User: What is the target?

Advisor: It is primosomal replication protein N from Betaproteobacteria, possibly just one domain of it. The protein helps restart stalled DNA replication.

User: I have its sequence and that of a 90-residue helical minibinder.

Target: MDTNRLTLTGVVAELEALRYTPAGVPLVGLRIRHESQQIEAGAARRVNVEMAAVAIGEMAQRISALPSGSRISVEGFLARKSQQSYQIVLHICSLKTV

Starting binder: SRDEELLEIMERLEREIEEEYERYRETGDAEGFIRRLFEKFRKLLERVKNDPELADYLLEDFDAETPEEMLRKQREILRRMREKVRRRLQ

Where is the site?

Advisor: It centers on two target strands, one carrying Arg19, Tyr20 and Thr21, the other Gly24, Val25 and Leu27, joined by a loop of Pro22 and Ala23. All structures and outcomes here come from computation and have not been checked by experiment.

User: Binder Arg42, in helix 2, and Leu59, in helix 3, both rest against target Val25. What does R42I+L59H do?

Advisor: Predicted binding is much weaker than for the starting design, and the mutant cannot be placed reliably on the target. A polar histidine may suit the nonpolar valine poorly, though either mutation could be responsible.

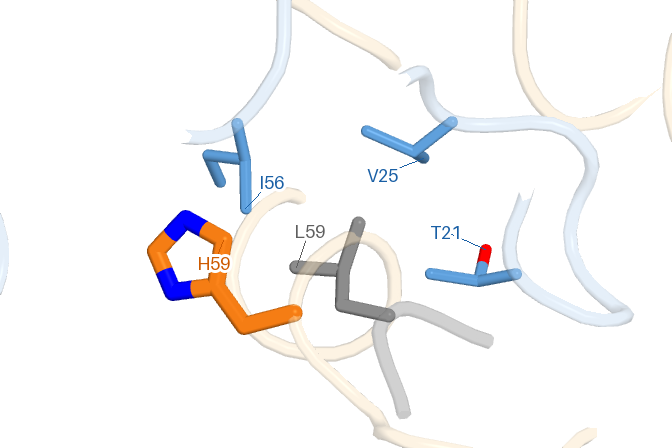
Binder mutation L59H near target Thr21, Val25 and Ile56, with the old side chain gray, the new one orange and target residues blue. Only one of the repeated predictions is pictured each time, with dashes for its possible hydrogen bonds; some don't hold up in repeat predictions, and the text doesn't count them.

User: Binder Phe38, in helix 2, covers target Tyr20, Pro22 and Gly24. How about F38L+L59H, which also replaces the leucine on target Val25?

Advisor: The modelled interface deteriorates sharply, leaving no dependable arrangement. Histidine 59 in the binder is the common suspect, but leucine at 38 may also cover less of the target than a flat ring does.

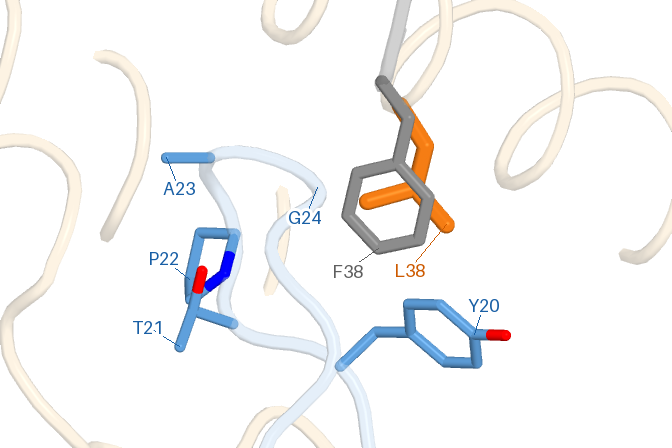
Binder mutation F38L beside target Tyr20 through Gly24.

User: L59T+Q74M alters that same binder leucine and Gln74, in helix 4, which hydrogen bonds to the backbone of target Pro22. What happens?

Advisor: The calculation strongly disfavors it, and its position is uncertain. Methionine cannot make the glutamine's hydrogen bond, and threonine is shorter and more polar than leucine, so both may contribute.

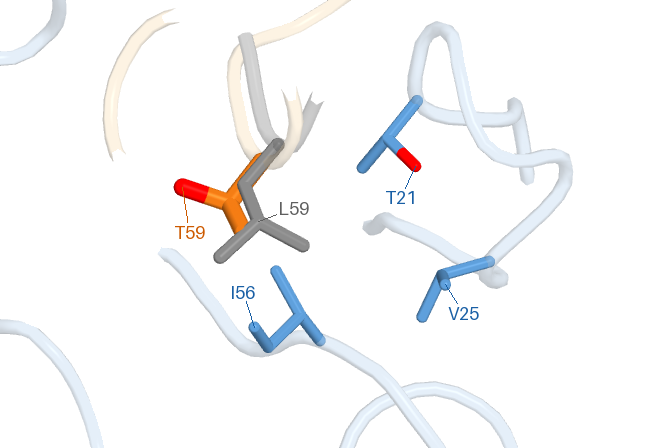
Binder mutation L59T near target Thr21, Val25 and Ile56.

User: Binder Phe41, in helix 2, contacts target Ala23, while loop residue Glu60 only grazes target Thr21 and Pro22. What of F41L+E60Y?

Advisor: Predicted binding is reduced. Binder Leu41 meets target Pro22 and Ala23, and binder Tyr60 reaches target Ile56, Ser82 and His91. The binder also gains contacts with target Gln83, but its Leu59 leaves target Val25, and its Asp61 loses both target Leu27 and a salt bridge to target Arg19. The new contacts seem a poor trade for the old.

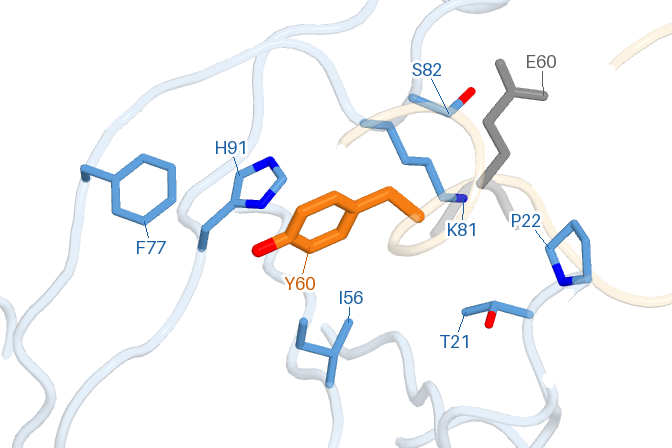
Binder mutation E60Y with target Thr21, Pro22, Ile56, Phe77, Lys81, Ser82 and His91.

User: And R42K+Y57M? Binder Arg42 lies against target Val25, and Tyr57, in helix 3, just brushes target Pro22.

Advisor: This mutant is inferior by the score. Binder Met57 stays marginal, while Lys42 gives up target Val25 and only skims target Ala23. Since lysine keeps the positive charge, lost packing is a likelier explanation than charge.

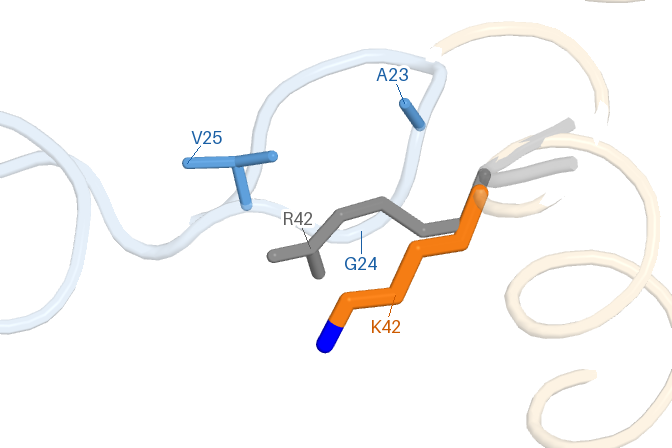
Binder mutation R42K beside target Ala23, Gly24 and Val25.

User: L59R+E60D changes the binder leucine on target Val25 and the glutamate at the edge of target Thri21 and Pro22. How does it fare?

Advisor: Predicted binding falls steeply, with no trustworthy placement. The glutamate change is conservative, so the charged arginine beside a nonpolar patch is the more plausible cause.

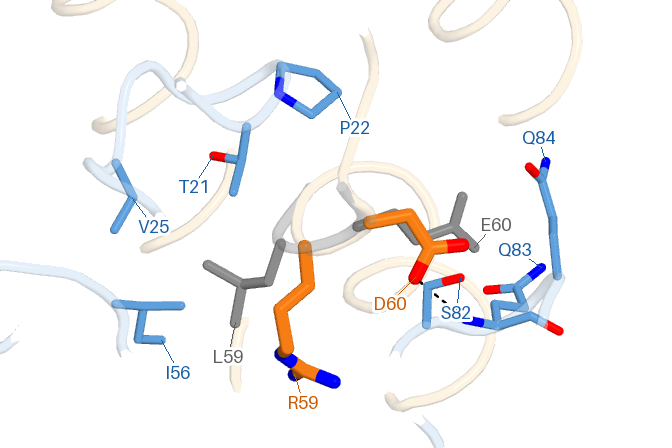
Binder mutations L59R+E60D with target Thr21, Pro22, Val25, Ile56 and Ser82 through Gln84.

User: Binder Leu45, in helix 2, sits against target Ala23, and Asp56, in helix 3, lightly touches target Gln83. What about L45Q+D56N?

Advisor: It is far inferior by the score. Both new residues keep those contacts, but binder Phe38 loses target Tyr20, and binder Leu58 loses its backbone hydrogen bonds to target Thr21 and Ala23. A polar glutamine may unsettle how the target loop is seated.

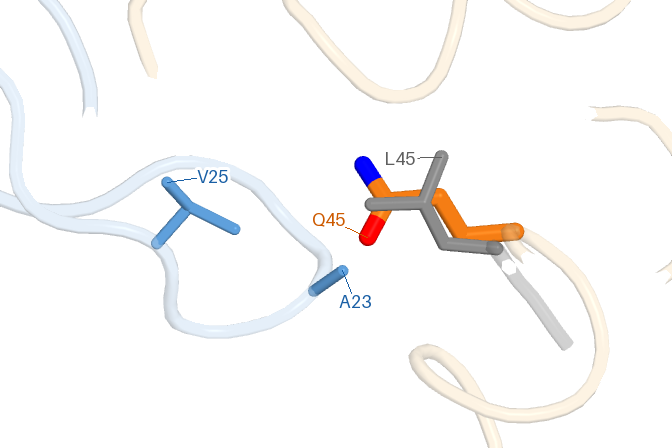
Binder mutation L45Q near target Ala23 and Val25.

User: In the binder loop, Asp61 forms a salt bridge with target Arg19 and touches Leu27, while Phe62 lies along target Tyr20, Thr21 and Pro22. What does D61A+F62M give?

Advisor: Predicted binding is essentially unchanged, so the starting design stays. Binder Ala61 keeps target Leu27, and binder Asp63 takes over the salt bridge. Binder Met62 contacts target Thr21 and Pro22 and makes a backbone hydrogen bond with Tyr20, while binder Asp56 bonds to target Gln83. These gains perhaps offset binder Leu58 losing its bond to target Ala23 and binder Leu59 leaving target Val25.

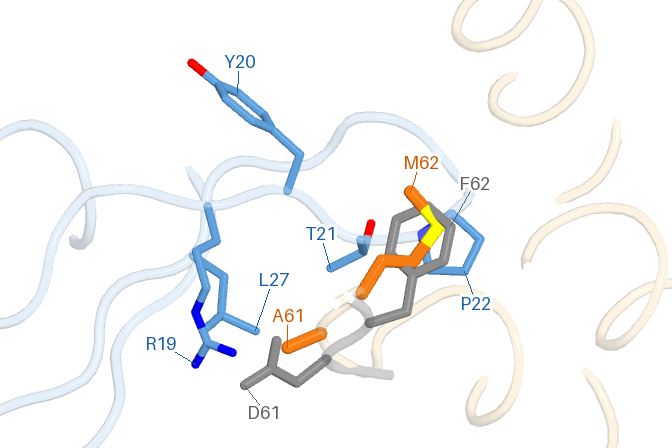
Binder mutations D61A+F62M beside target Arg19 through Pro22 and Leu27.

User: F38R+D61K replaces the binder ring over target Tyr20, Pro22 and Gly24 and the aspartate paired with target Arg19. What is the result?

Advisor: The modelled interface deteriorates badly, and no convincing complex emerges. Lysine could repel target Arg19, while the new arginine brings charge to a largely nonpolar contact.

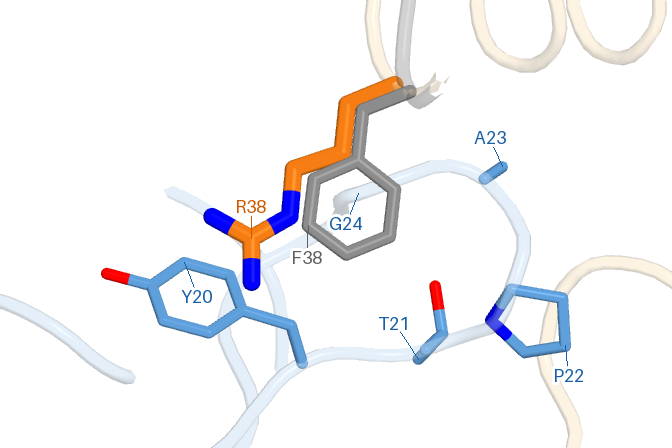
Binder mutation F38R beside target Tyr20 through Gly24.

User: What if the same two binder residues become uncharged ones, in F38M+D61Y?

Advisor: Predicted binding is again far weaker, with the placement unresolved. Methionine lacks the ring's flat face, and tyrosine is bulky and cannot form a salt bridge. Either could matter.

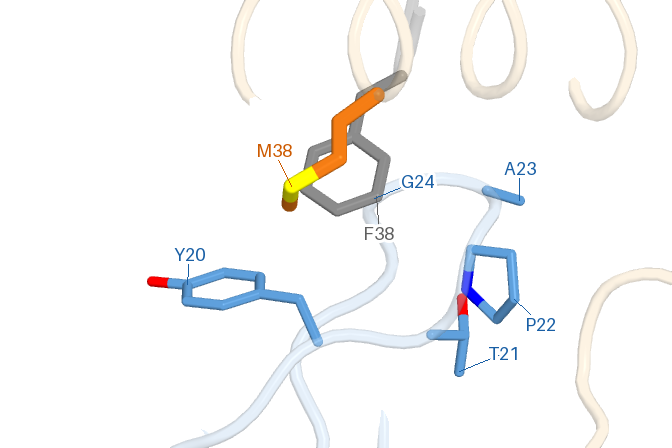
Binder mutation F38M beside target Tyr20 through Gly24.

User: F38Y+L45I adds a hydroxyl to that binder ring and reshapes the leucine on target Ala23. How does it compare?

Advisor: It is heavily disfavored by the calculation, which finds no reliable fit. The hydroxyl or isoleucine's branch near the backbone might crowd the target loop, but there are no dependable contacts to confirm this.

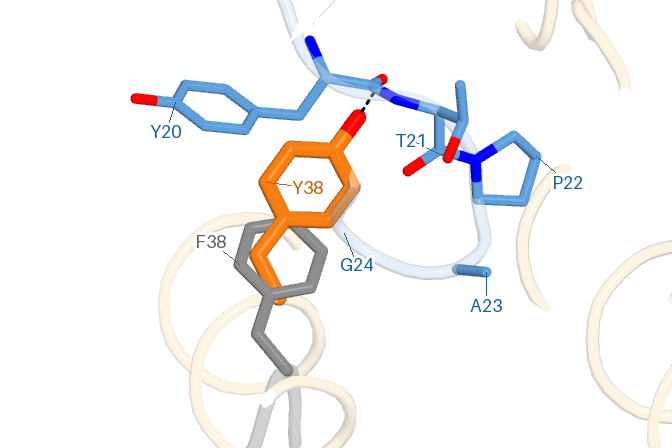
Binder mutation F38Y beside target Tyr20 through Gly24.

User: And L59I+D61Q, at the binder leucine on target Val25 and the aspartate by target Arg19 and Leu27?

Advisor: Predicted binding is greatly reduced, and the binding geometry is uncertain. Isoleucine is as nonpolar as leucine, so shape may matter, although glutamine also removes a negative charge.

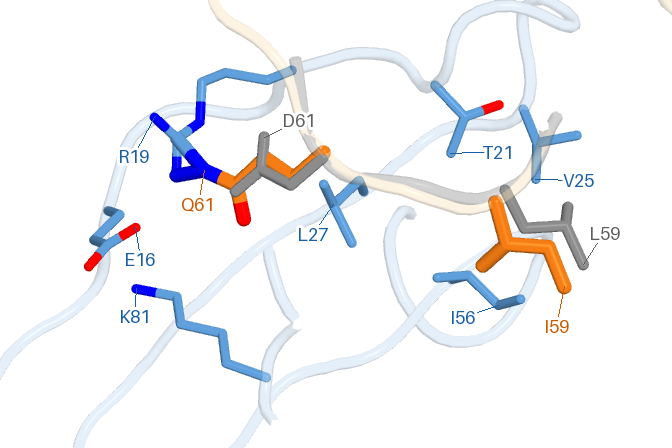
Binder mutations L59I+D61Q with target Glu16, Arg19, Thr21, Val25, Leu27, Ile56 and Lys81.

User: L59Q+Q74L swaps the binder's leucine on target Val25 with its glutamine bonded to target Pro22. What follows?

Advisor: By the score it is much inferior, and it has no credible placement. The swap puts a polar group by the valine and removes a hydrogen bond donor, probably mismatching both spots.

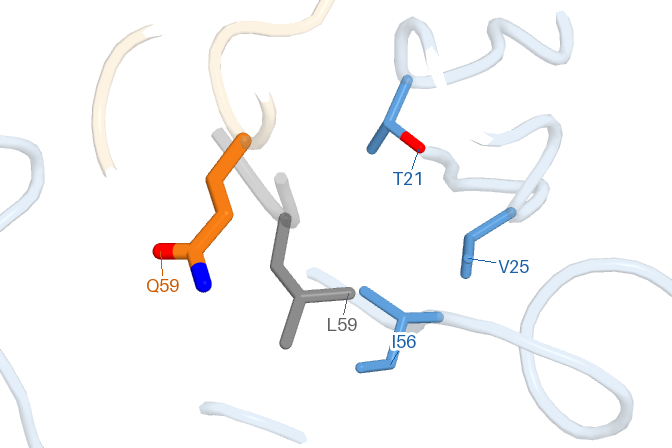
Binder mutation L59Q near target Thr21, Val25 and Ile56.

User: What about R42Y+F62M? Binder Arg42 contacts target Val25, and binder Phe62 contacts target Tyr20, Thr21 and Pro22.

Advisor: Predicted binding is improved, making this the best design so far. Binder Tyr42 lies against target Val25, and binder Met62 keeps target Thr21 and Pro22. Binder Gln74 now nestles against that proline as binder Ile77 leaves it. A ring may cover the valine better than a flexible, charged chain, but neither mutation is seen alone.

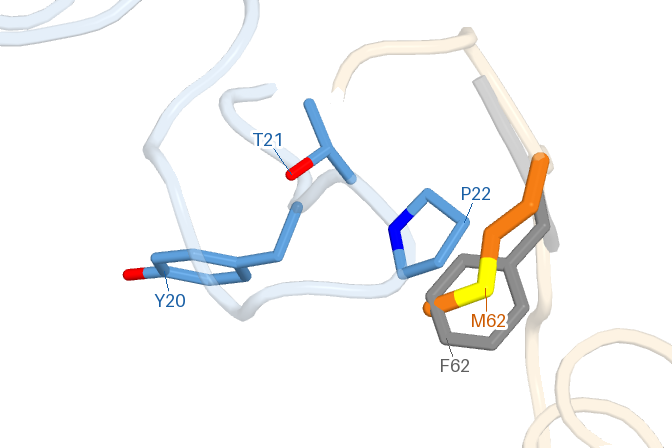
Binder mutation F62M beside target Tyr20, Thr21 and Pro22.

User: On that design, binder Leu58, in helix 3, bonds through its backbone to target Thr21 and Ala23, and binder Leu59 contacts target Val25 and Ile56. What does L58F+L59V do?

Advisor: The modelled interface deteriorates markedly. Binder Phe58 keeps the bond to target Thr21 but meets Ala23 without a hydrogen bond. Binder Val59 only skims target Thr21, Leu27 and Ile56. Helix 2 gains contacts with the target loop, while its Phe38 loses target Tyr20. Valine seems too short, and the larger ring at 58 may shift the fit.

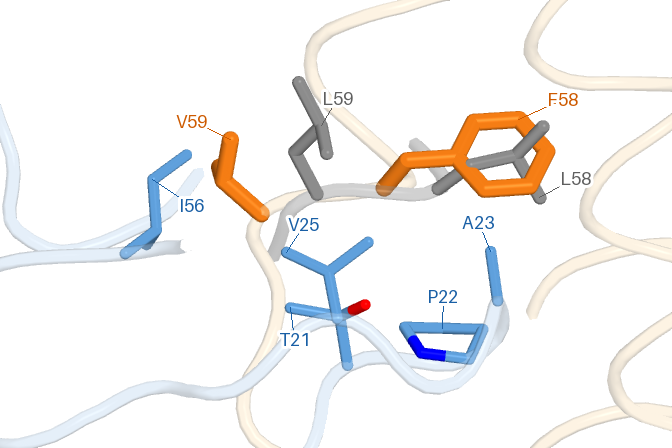
Binder mutations L58F+L59V with target Thr21, Pro22, Ala23, Val25 and Ile56.

User: How about F38Y+D61H? Binder Phe38 covers target Tyr20, Pro22 and Gly24, and binder Asp61 meets target Arg19 and Leu27.

Advisor: Predicted binding is weaker than for the best design so far. Binder Tyr38 loses target Tyr20. Binder His61 keeps both neighbors, with binder Asp63 supplying the salt bridge. Binder Leu58 loses its bond to target Ala23, and binder Leu59 and Gln74 stop packing against target Val25 and Pro22, respectively. This suggests a looser grip on the loop.

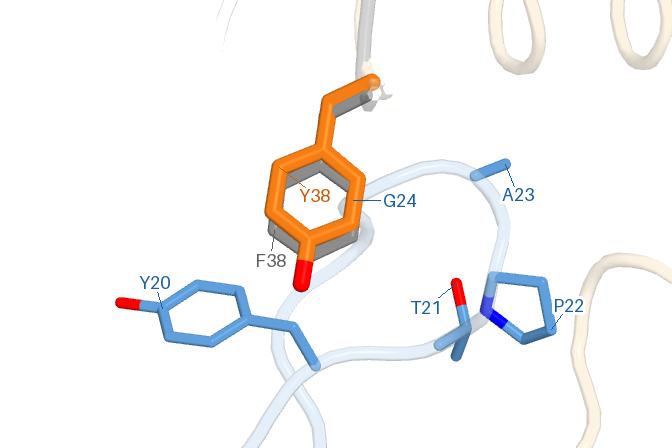
Binder mutation F38Y beside target Tyr20 through Gly24.

User: Y42R+E60Y restores arginine where binder Tyr42 meets target Val25, and replaces binder Glu60, which brushes target Thr21, Pro22, Leu27 and Gln83. What is the outcome?

Advisor: The calculation disfavors it. Binder Arg42 hydrogen bonds to the backbone of target Ala23 and Gly24, binder Tyr60 meets target Ser82 and Gln84, and binder Asp56 engages target Gln83. However, binder positions 42 and 59 both leave target Val25, which probably outweighs those additions.

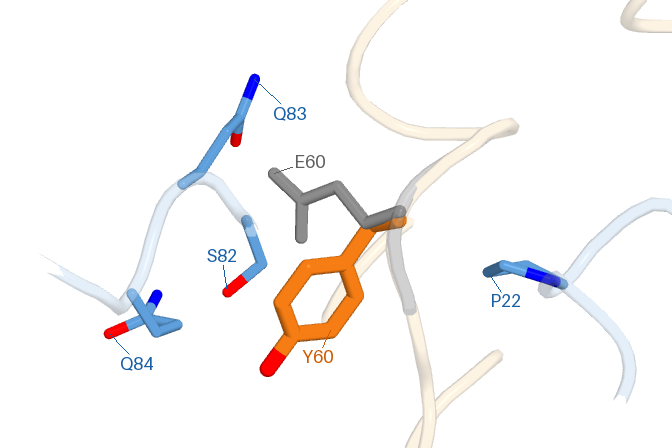
Binder mutation E60Y with target Pro22, Ser82, Gln83 and Gln84.

User: In the best design so far, binder Tyr57 contacts target Gln83, and binder Met62 contacts target Thr21 and Pro22. What does Y57L+M62I give?

Advisor: The modelled interface improves, so both mutations carry forward. Binder Leu57 only grazes target Pro22, while binder Ile62 sits against it. Binder Ile77 regains that proline and binder Phe38 loses it. The less flexible isoleucine may seat the proline better, but the contacts do not clearly explain the gain.

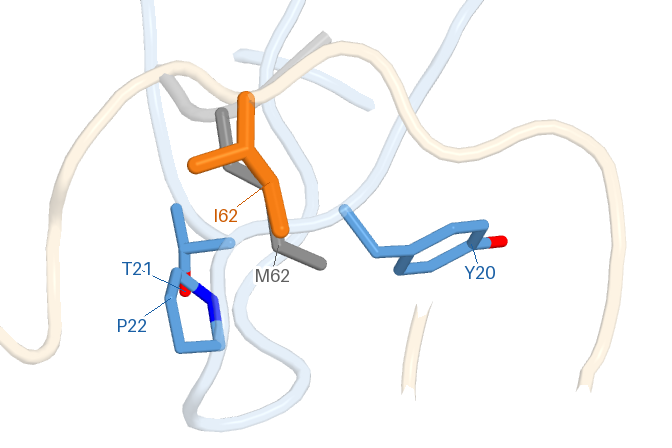
Binder mutation M62I beside target Tyr20, Thr21 and Pro22.

User: From there, what about E60Y+I77Q? Binder Glu60 skims target Thr21 and Pro22, and binder Ile77, in helix 4, rests on that proline.

Advisor: Predicted binding is much reduced. Binder Tyr60 reaches target Ser82 and His91, and binder Asp56 bonds to target Gln83, but binder Gln77 hardly reaches target Pro22. A polar group probably suits the proline's surroundings poorly, though tyrosine at 60 has accompanied a decline each time.

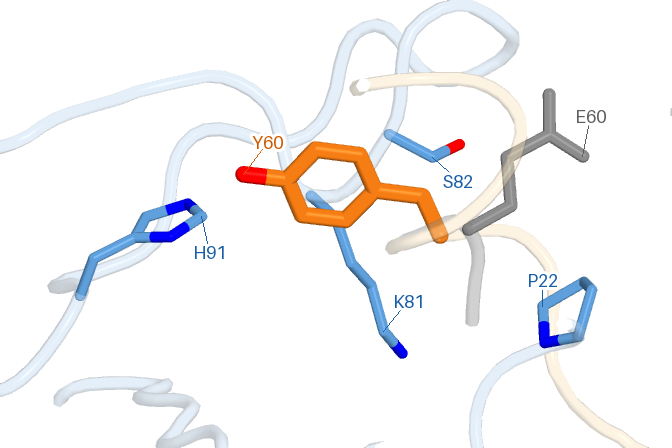
Binder mutation E60Y with target Pro22, Lys81, Ser82 and His91.

User: Which design is best overall?

Advisor: It is the one from Y57L+M62I, which differs from the start by R42Y+Y57L+F62I. Its predicted binding is far stronger than the starting design's, and its interface is modelled with confidence.

Final binder: SRDEELLEIMERLEREIEEEYERYRETGDAEGFIRRLFEKFYKLLERVKNDPELADLLLEDIDAETPEEMLRKQREILRRMREKVRRRLQ

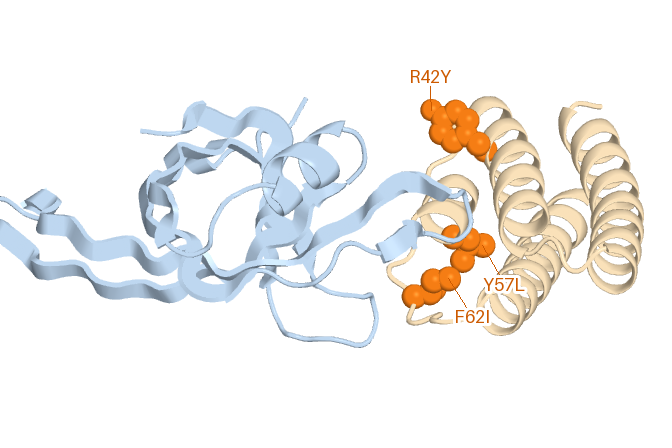
The whole final complex, with the target pale blue, the binder pale orange and side chains that differ from the start as orange spheres.

User: So what does this target want from a binder?

Advisor: The predictions favor a mostly nonpolar cradle around its protruding loop. Binder Phe38 covers target Tyr20 and Gly24, binder Leu45 meets target Ala23, and binder Tyr42 and Leu59 hold target Val25. Binder Ile62 and Ile77 flank target Pro22, and the lightly engaged position 57 accepts leucine.

Polar contacts anchor this fit. The backbone of binder Leu58 bonds to target Thr21 and Ala23, and binder Gln74 bonds to the backbone of target Pro22. Binder Asp61 pairs with target Arg19, although binder Asp63 can stand in.

Because the mutations come in pairs, individual effects remain inferences. Still, the predictions favor keeping the binder's Phe38, Leu59 and Gln74, since every mutant replacing one fares worse. They argue against polar or charged side chains at 45, 59 and 77, a positive charge facing target Arg19, and tyrosine at 60, whose extra contacts outside the main site never accompany a predicted gain.